The target was peptidylprolyl isomerase from Escherichia coli.

Target sequence: MSQVTLHTNKGDILIQLHDDRCPETVAHFIELVKAGFYTGTIFHRVIPGFIIQGGGYQAGMVKAPEVEPIKNEGKTAASSLRGTVAMARLQEADSATTQFFINLADNSNLDYRDNQSAGYCVFGEVIEGMEVVDAIAAVETGRRGMLIDVPVSDVVIEGVDVA

Starting binder sequence: MRELTKEEIKELKELKKKMEELKNKPPKDYKKEYKELKKVRKAFYKLFKDGEEVIIYEPEKGKILLDDIYFLYLLKQVDDKLEIVEEKLK

In silico complex, binder last:
Amino acid sequence: MSQVTLHTNKGDILIQLHDDRCPETVAHFIELVKAGFYTGTIFHRVIPGFIIQGGGYQAGMVKAPEVEPIKNEGKTAASSLRGTVAMARLQEADSATTQFFINLADNSNLDYRDNQSAGYCVFGEVIEGMEVVDAIAAVETGRRGMLIDVPVSDVVIEGVDVA
Amino acid sequence: MRELTKEEIKELKELKKKMEELKNKPPKDYKKEYKELKKVRKAFYKLFKDGEEVIIYEPEKGKILLDDIYFLYLLKQVDDKLEIVEEKLK
């Protein structure tokens, strides 16, 4: 199974990907990593006790390039336990593109339940650096335009390595 | 994306306050608390139309976007408490 390391200005986060449960999501994420998509993106949303979210904005809250959405593999995904990594999306189940989030708590209400509750696709889990995730979760946040829970100082993904 | 009315924004604030009260106070009557939590849950679904992105207007802060992940965050607080209450009612 593949591993990626997010090199952030708060430290490193090592993620074990779930290639067997979510093969299309993992392949998509790895393609973006190898294209350098996530380098220079930020964790733009921090909800303490719930999630940290990134991969949709560059430093300075500049919107990242658009990509095609992928199908939601949430039906076969692991449960949304603390430390798991999932694709963010819009209301439509098959709308995830680049944004992902890391669960700060056990958020099982985000899991697939049936056709009317498609859930969020957990495609990996943090295996080293959860203390870095918690440090990101503790940063000061504020507003930018209509967005809330935005870190006052950018938390930047400076690079991503695939192992 | 839907802009909440002034009445709906007031209801959202009241629901959030109610959830804070329920979280901070041990229940005296688990049946009563179950009914209250179910009402709060239903009200959140009505306000967000099952996860629709909404815009609220706050007079001192302007427009704020609340998306479906924020809606699910609100539901998590209700559902976590409901789980505890349901176990006690077995």
């Amino acid at each position: 199974m593949s591993q990626v390391t997010l090199h952030t200005n708060k430290g490193d986060i090592l993620i074990q990907l779930h290639d067997d449960r979510c093969p299309e999501t993992v392949a998509h994420f790895i393609e973006l990593v190898k294209a350098g998509f996530y380098t220079g993106t930020i964790f733009h949303r921090v909800i303490p006790g719930f999630i940290i979210q990134g991969g949709g904005y560059q430093a300075g809250m500049v919107k990242a390039p658009e990509v095609e959405p992928i199908k939601n593999e949430g039906k076969t995904a692991a449960s949304s336990l603390r430390g798991t990594v999932a694709m963010a999306r819009l209301q439509e189940a098959d709308s995830a593109t680049t944004q992902f989030f890391i669960n700060l708590a056990d958020n099982s209400n985000l899991d697939y339940r049936d056709n009317q509750s498609a859930g969020y696709c957990v495609f990996g889990e943090v295996i080293e650096g959860m203390e870095v995730v918690d440090a990101i979760a503790a940063v000061e946040t504020g507003r930018r335009g209509m967005l809330i829970d935005v870190p006052v100082s950018d938390v930047v993904i400076e690079g991503v390595d695939v192992a | 994306m839907r802009e909440l009315t002034k009445e709906e924004i007031k209801e959202l604030k009241e629901l959030k306050k109610k959830m804070e009260e329920l979280k901070n106070k041990p229940p005296k009557d688990y049946k009563k608390e179950y009914k209250e939590l179910k009402k709060v849950r239903k009200a959140f679904y009505k306000l967000f139309k099952d996860g629709e992105e909404v815009i609220i207007y706050e007079p001192e802060k302007g427009k704020i976007l609340l998306d479906d992940i924020y809606f699910l965050y609100l539901l998590k607080q209700v559902d976590d408490k409901l789980e505890i209450v349901e176990e006690k009612l077995k």

Every structure and outcome here came from a model's prediction, and none was measured in an experiment.

## Candidate 1: Position 61

We begin with binder Lys61 to Val, which was predicted to be equivalent to the template, our name for the best design so far. Both residues hydrogen-bonded to target Arg143 through the backbone, which needs no particular side chain. Valine added packing there, but binder Lys63 lost its own bond to that arginine. The template stayed.

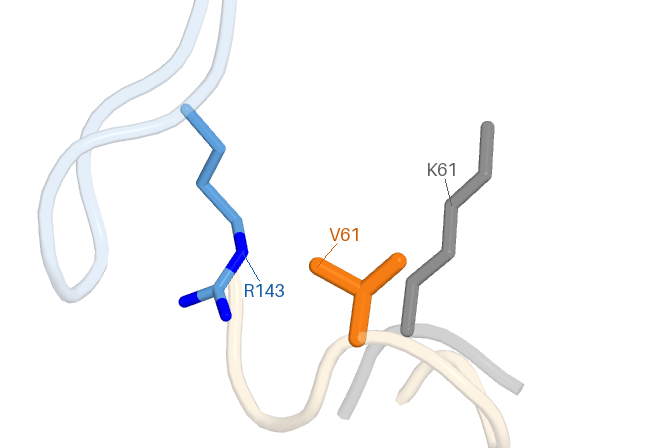
Lys61 to Val beside target Arg143, with the old side chain gray, the new one orange and target residues blue. Each close-up shows one of several predicted models, with close polar atoms joined by dashes; a bond that most other predictions lack is treated as absent in the text.

## Candidate 2: Position 67

With Asp67 to Asn, the predictions suggested, the binder might well hold the target less avidly. The aspartate in this loop had formed a salt bridge with target Arg45. Asparagine, similar in shape but neutral, managed only a hydrogen bond, so the missing charge probably mattered. We kept aspartate.

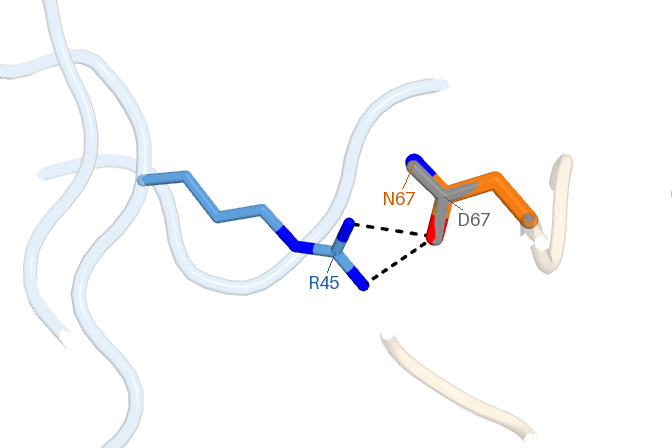
Asp67 to Asn beside target Arg45.

## Candidate 3: Positions 67 and 70

Introduced together, Asp67 to Ala and Tyr70 to Asn were neutral for predicted binding. Alanine hardly reached target Arg45, while position 70 traded packing on target Ile148 for a hydrogen bond to target Asp149. Packing on target Met146 also passed from binder Ile55 to Lys63. So the salt bridge was not indispensable, perhaps because the new contacts compensated. Neither substitution was retained.

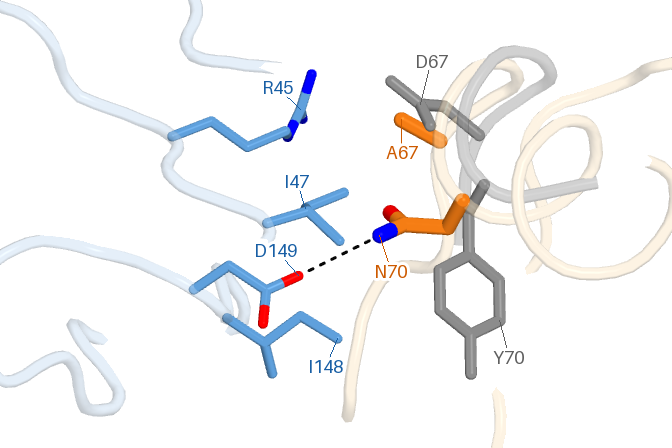
Asp67 to Ala and Tyr70 to Asn near target Arg45, Ile47, Ile148 and Asp149.

## Candidate 4: Positions 60 and 64

Glu60 to Lys with Ile64 to Pro gave a binder expected to be far looser than the template, and we dropped it. The model could not place it reliably. Glu60 had made no lasting contact, whereas Ile64, in the second strand, had rested against target Arg143 and Ile148. Proline lacks a backbone NH and may have distorted that strand, though it was not tested alone.

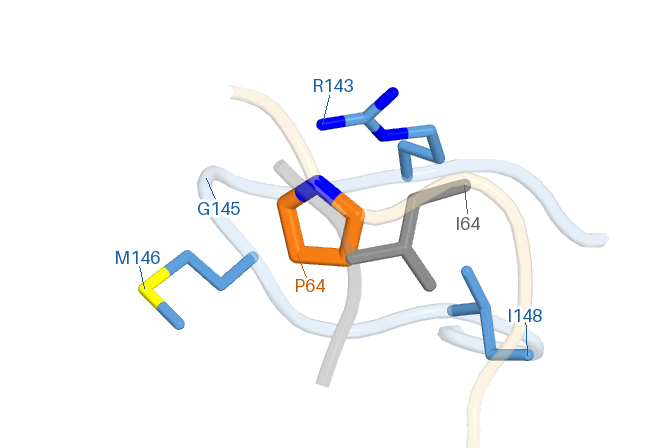
Ile64 to Pro, laid onto the earlier design's pose, near target Arg143, Gly145, Met146 and Ile148.

## Candidate 5: Position 76

Lys76 to Leu appeared, in the model, to impair binding. From the third helix, lysine had lain against the target's Phe50, Asn107 and Asn109 and hydrogen-bonded to its Asp106 backbone. Leucine kept only Phe50, although binder Lys63 picked up target Met146. This site seemed to suit a long chain with a polar tip, and lysine stayed.

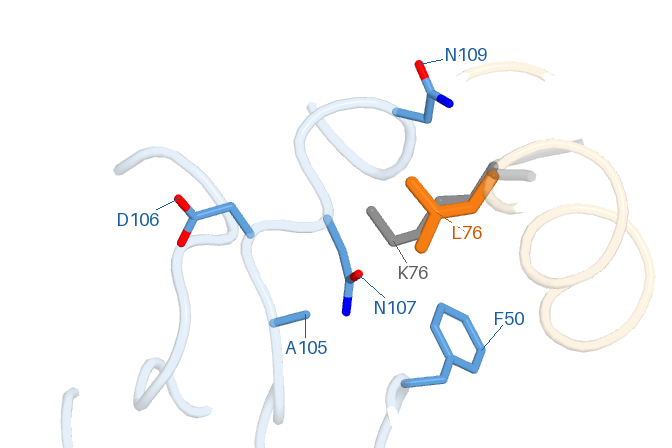
Lys76 to Leu near target Phe50, Asp106, Asn107 and Asn109.

## Candidate 6: Positions 19 and 65

Next came Met19 to Leu and Leu65 to Tyr, together predicted to be better than the template. Position 19, in the first helix, had no persistent target contact either way. Tyr65, in the second strand, paired backbones with target Met146 and packed against it, just as leucine had. The contacts therefore did not explain the gain, and neither substitution could claim it alone. This became the template.

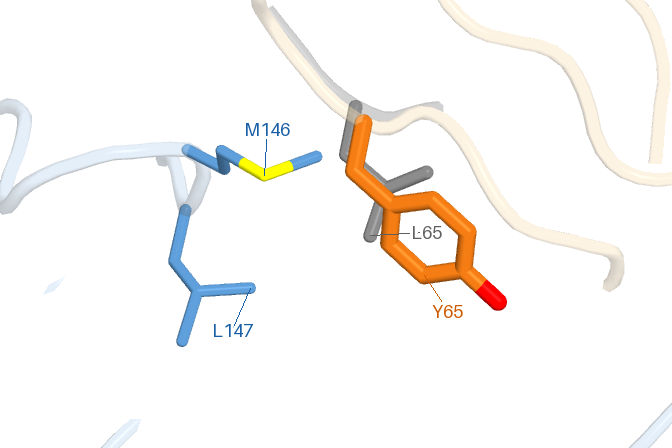
Leu65 to Tyr beside target Met146 and Leu147.

## Candidate 7: Position 69

With Ile69 to Leu, the modelled binder looked likely to grip the target more avidly. In the template, this third-helix isoleucine had touched target Arg45 and Tyr120. Leucine instead met the target's Phe101, Leu110 and Tyr120. It branches farther from the backbone, which plausibly fitted this hydrophobic pocket better, and it also favors helices. We carried it forward.

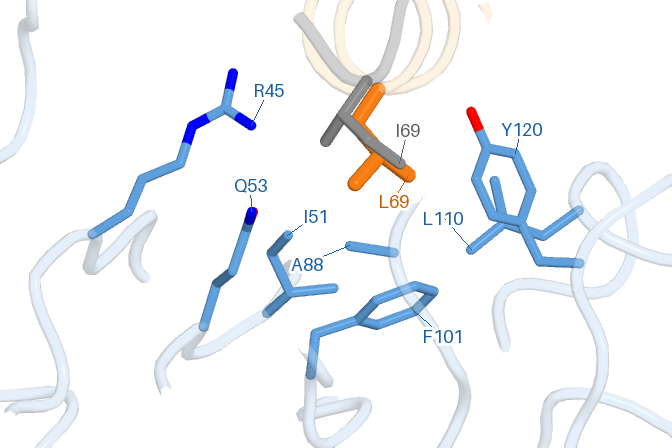
Ile69 to Leu among target residues including Arg45, Phe101, Leu110 and Tyr120.

## Candidate 8: Positions 63 and 72

Lys63 to Ile plus Leu72 to Met amounted to a neutral change in computed binding. Position 63 still made its backbone bond to target Arg143 and leaned on target Met146. Methionine preserved the backbone bond to the target's Asn109 and the packing on its Leu110, but lost its Tyr120. With most contacts intact, a tie was understandable. The template stood.

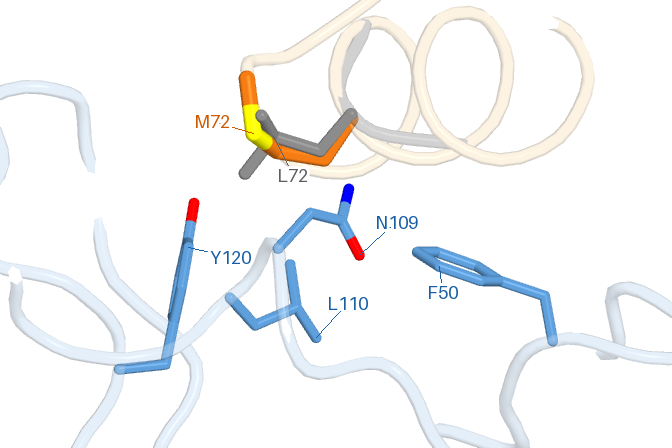
Leu72 to Met near target Phe50, Asn109, Leu110 and Tyr120.

## Candidate 9: Positions 65 and 69

Tyr65 to Thr with Leu69 to Ile was predicted to bind far more loosely than the template. Threonine kept the backbone pairing with target Met146, but neither it nor binder Lys63 packed there any longer. Isoleucine exchanged the target's Phe101 and Leu110 for its Arg45 and Ile51. Two hydrophobic patches had probably suffered at once, despite a new hydrogen bond from binder Lys76 to target Asn107. We set the pair aside.

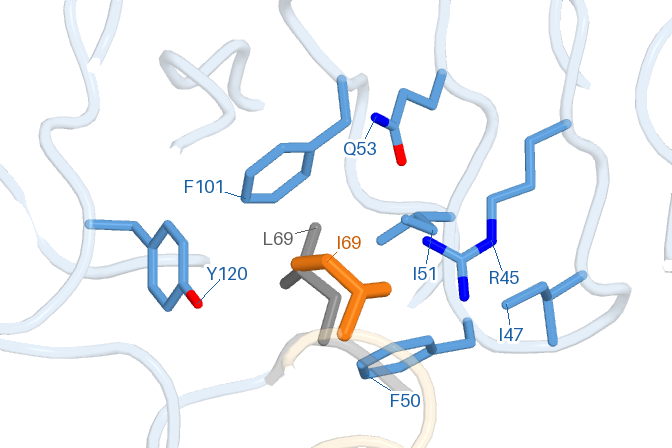
Leu69 to Ile among target residues including Arg45, Ile51, Phe101 and Tyr120.

## Candidate 10: Positions 67 and 73

Asp67 to Ser and Tyr73 to Phe appeared to impair modelled binding severely, and were discarded. Serine reduced the salt bridge with target Arg45 to a hydrogen bond, as asparagine had. Phenylalanine covered target Ile47 and Phe50 just as tyrosine did. The lost charge may have contributed, but the contacts did not account for so large a drop, and the missing hydroxyl could not be excused.

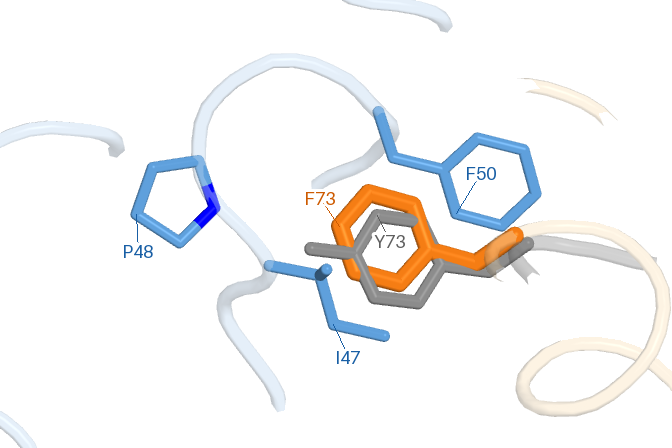
Tyr73 to Phe near target Ile47, Pro48 and Phe50.

## Candidate 11: Position 71

Phe71 to Tyr came out equivalent to the template in the predictions. Although it sat in the third helix, neither ring made steady contact with the target, so the added hydroxyl presumably had little to act on. Phenylalanine remained.

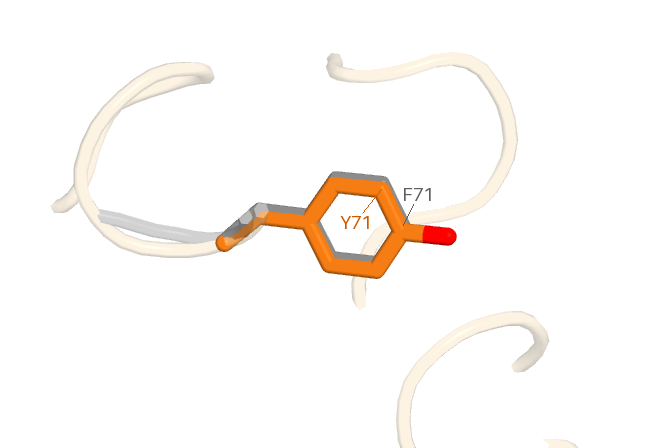
Phe71 to Tyr, with no target residue close enough to be drawn.

## Candidate 12: Positions 65, 68, 69 and 73

With Tyr65 to Ile, Asp68 to Val, Leu69 to Trp and Tyr73 to Lys, the binder was expected to hold on much less avidly. Ile65 kept target Met146 and added Leu147, and Lys73 still lay on target Ile47 and Phe50. Val68 gave up a hydrogen bond to target Tyr120. Tryptophan spread across the pocket, reaching the target's Ile47, Phe50 and Ile51 and hydrogen-bonding to its Gln53.

Meanwhile, binder Leu72 gained target Phe50 but lost its backbone bond to target Asn109. The bulky ring may have nudged the helix, though any of these substitutions could have contributed. More contacts had not meant a better design, and the template stayed.

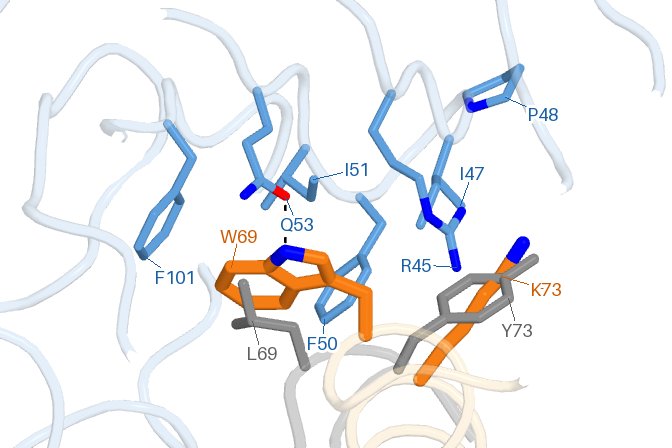
Leu69 to Trp and Tyr73 to Lys near target Ile47, Phe50, Ile51, Gln53 and Phe101.

## Candidate 13: Positions 52 and 72

Introduced into this binder, Glu52 to Lys and Leu72 to Phe made little difference to predicted binding. Loop position 52 only grazed target Gln91 with either charge. Phenylalanine reproduced leucine's backbone bond to the target's Asn109 and its packing on target Leu110 and Tyr120, suggesting room for a ring. We adopted neither.

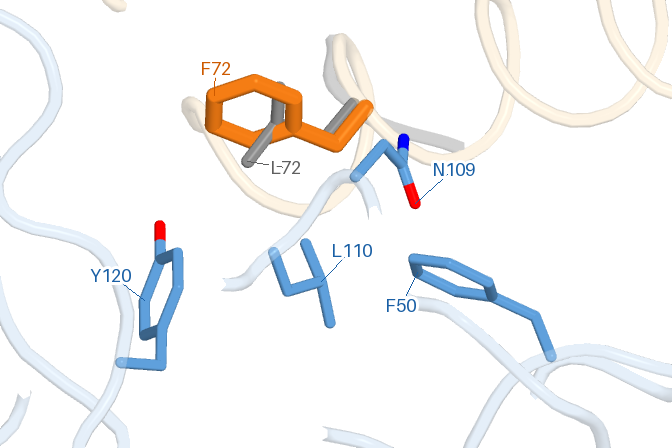
Leu72 to Phe near target Phe50, Asn109, Leu110 and Tyr120.

## Candidate 14: Positions 25, 63, 68 and 72

Lys25 to Glu, Lys63 to Pro, Asp68 to Pro and Leu72 to Phe yielded a binder computed to be tighter than the template. Position 25 stayed clear of the target, while Pro63 and Phe72 preserved their predecessors' contacts. Pro68 swapped the hydrogen bond to target Tyr120 for packing on target Leu90, and binder Lys76 gained a hydrogen bond to target Asn107. Proline often suits the start of a helix and may have steadied this one, but no substitution was isolated. All four entered the template.

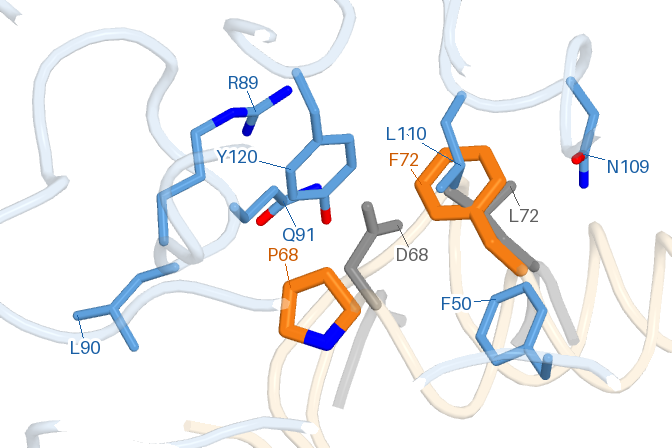
Asp68 to Pro and Leu72 to Phe near target Leu90, Asn109, Leu110 and Tyr120.

## Candidate 15: Positions 52, 70, 75 and 76

Glu52 to Lys, Tyr70 to Phe, Leu75 to Pro and Lys76 to Thr appeared to weaken predicted binding drastically. No trustworthy complex emerged. In the template, Glu52 had touched target Gln91, Tyr70 had covered target Ile148, and Leu75 had just brushed target Asn109. A proline within the helix could have kinked it, and threonine was probably too short to replace lysine's bonds to target Asp106 and Asn107. None was kept.

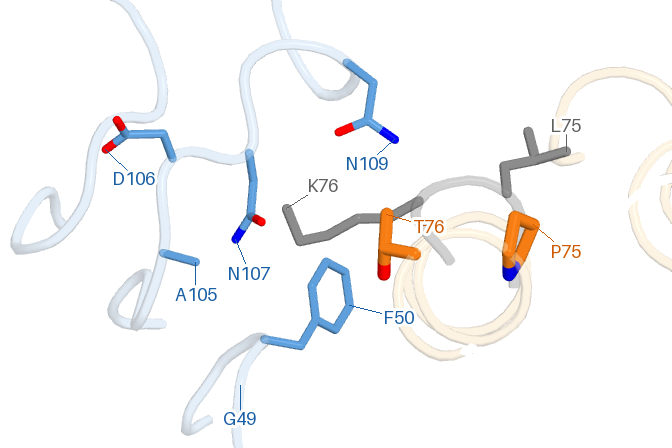
Leu75 to Pro and Lys76 to Thr near target Phe50, Asp106, Asn107 and Asn109.

## Candidate 16: Positions 63, 65, 67 and 68

Pro63 to Val, Tyr65 to Glu, Asp67 to Phe and Pro68 to Asp were predicted to be far worse than the template. Again, the model found no convincing placement. The replaced side chains had packed on target Met146 and Leu90 and paired with target Arg45. Putting a charge beside the methionine while removing the arginine's partner plausibly mismatched both sites. The template was unchanged.

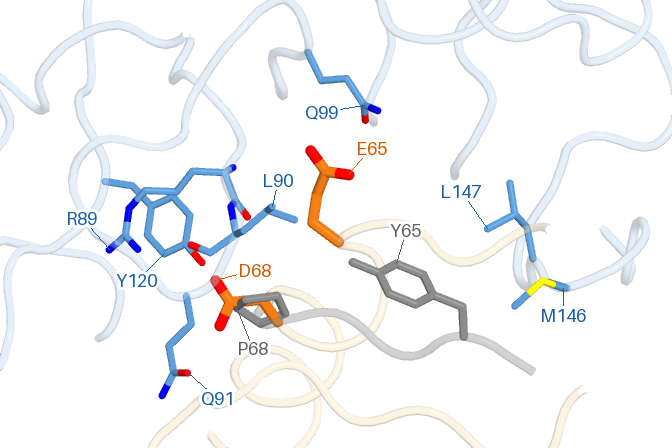
Tyr65 to Glu and Pro68 to Asp, laid onto the earlier design's pose, near target Leu90, Tyr120, Met146 and Leu147.

## The resulting binder

Candidate 14 was the best overall, with a confidently modelled interface and far better predicted binding than the start. It carried Leu19, Glu25, Pro63, Tyr65, Pro68, Leu69 and Phe72.

Final sequence: MRELTKEEIKELKELKKKLEELKNEPPKDYKKEYKELKKVRKAFYKLFKDGEEVIIYEPEKGPIYLDPLYFFYLLKQVDDKLEIVEEKLK

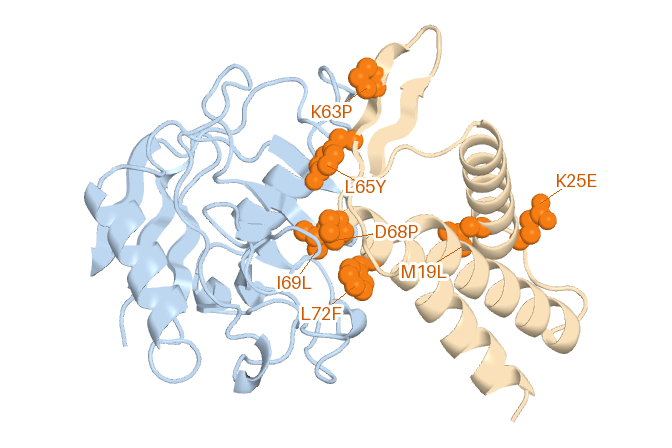
The whole final complex, with the target pale blue, the binder pale orange and side chains that differ from the start as orange spheres.

So what did this target want? The predictions favored a binder strand whose backbone engaged target Arg143 and Met146, with a sizable side chain such as Tyr65 covering the methionine. They preferred aspartate at 67 opposite target Arg45, although one combination managed without it.

Along the helix, they favored leucine at 69 for the target's Phe101, Leu110 and Tyr120 pocket, and a hydrophobic residue at 72. The best design also placed Pro68 on target Leu90 and Tyr73 over target Ile47 and Phe50, with Lys76 reaching target Asp106 and Asn107.

The substitutions to avoid on their own were asparagine at 67 and leucine at 76. Proline at 64 or 75, threonine or glutamate at 65, and tryptophan at 69 also warranted caution, though they fared badly only alongside other changes.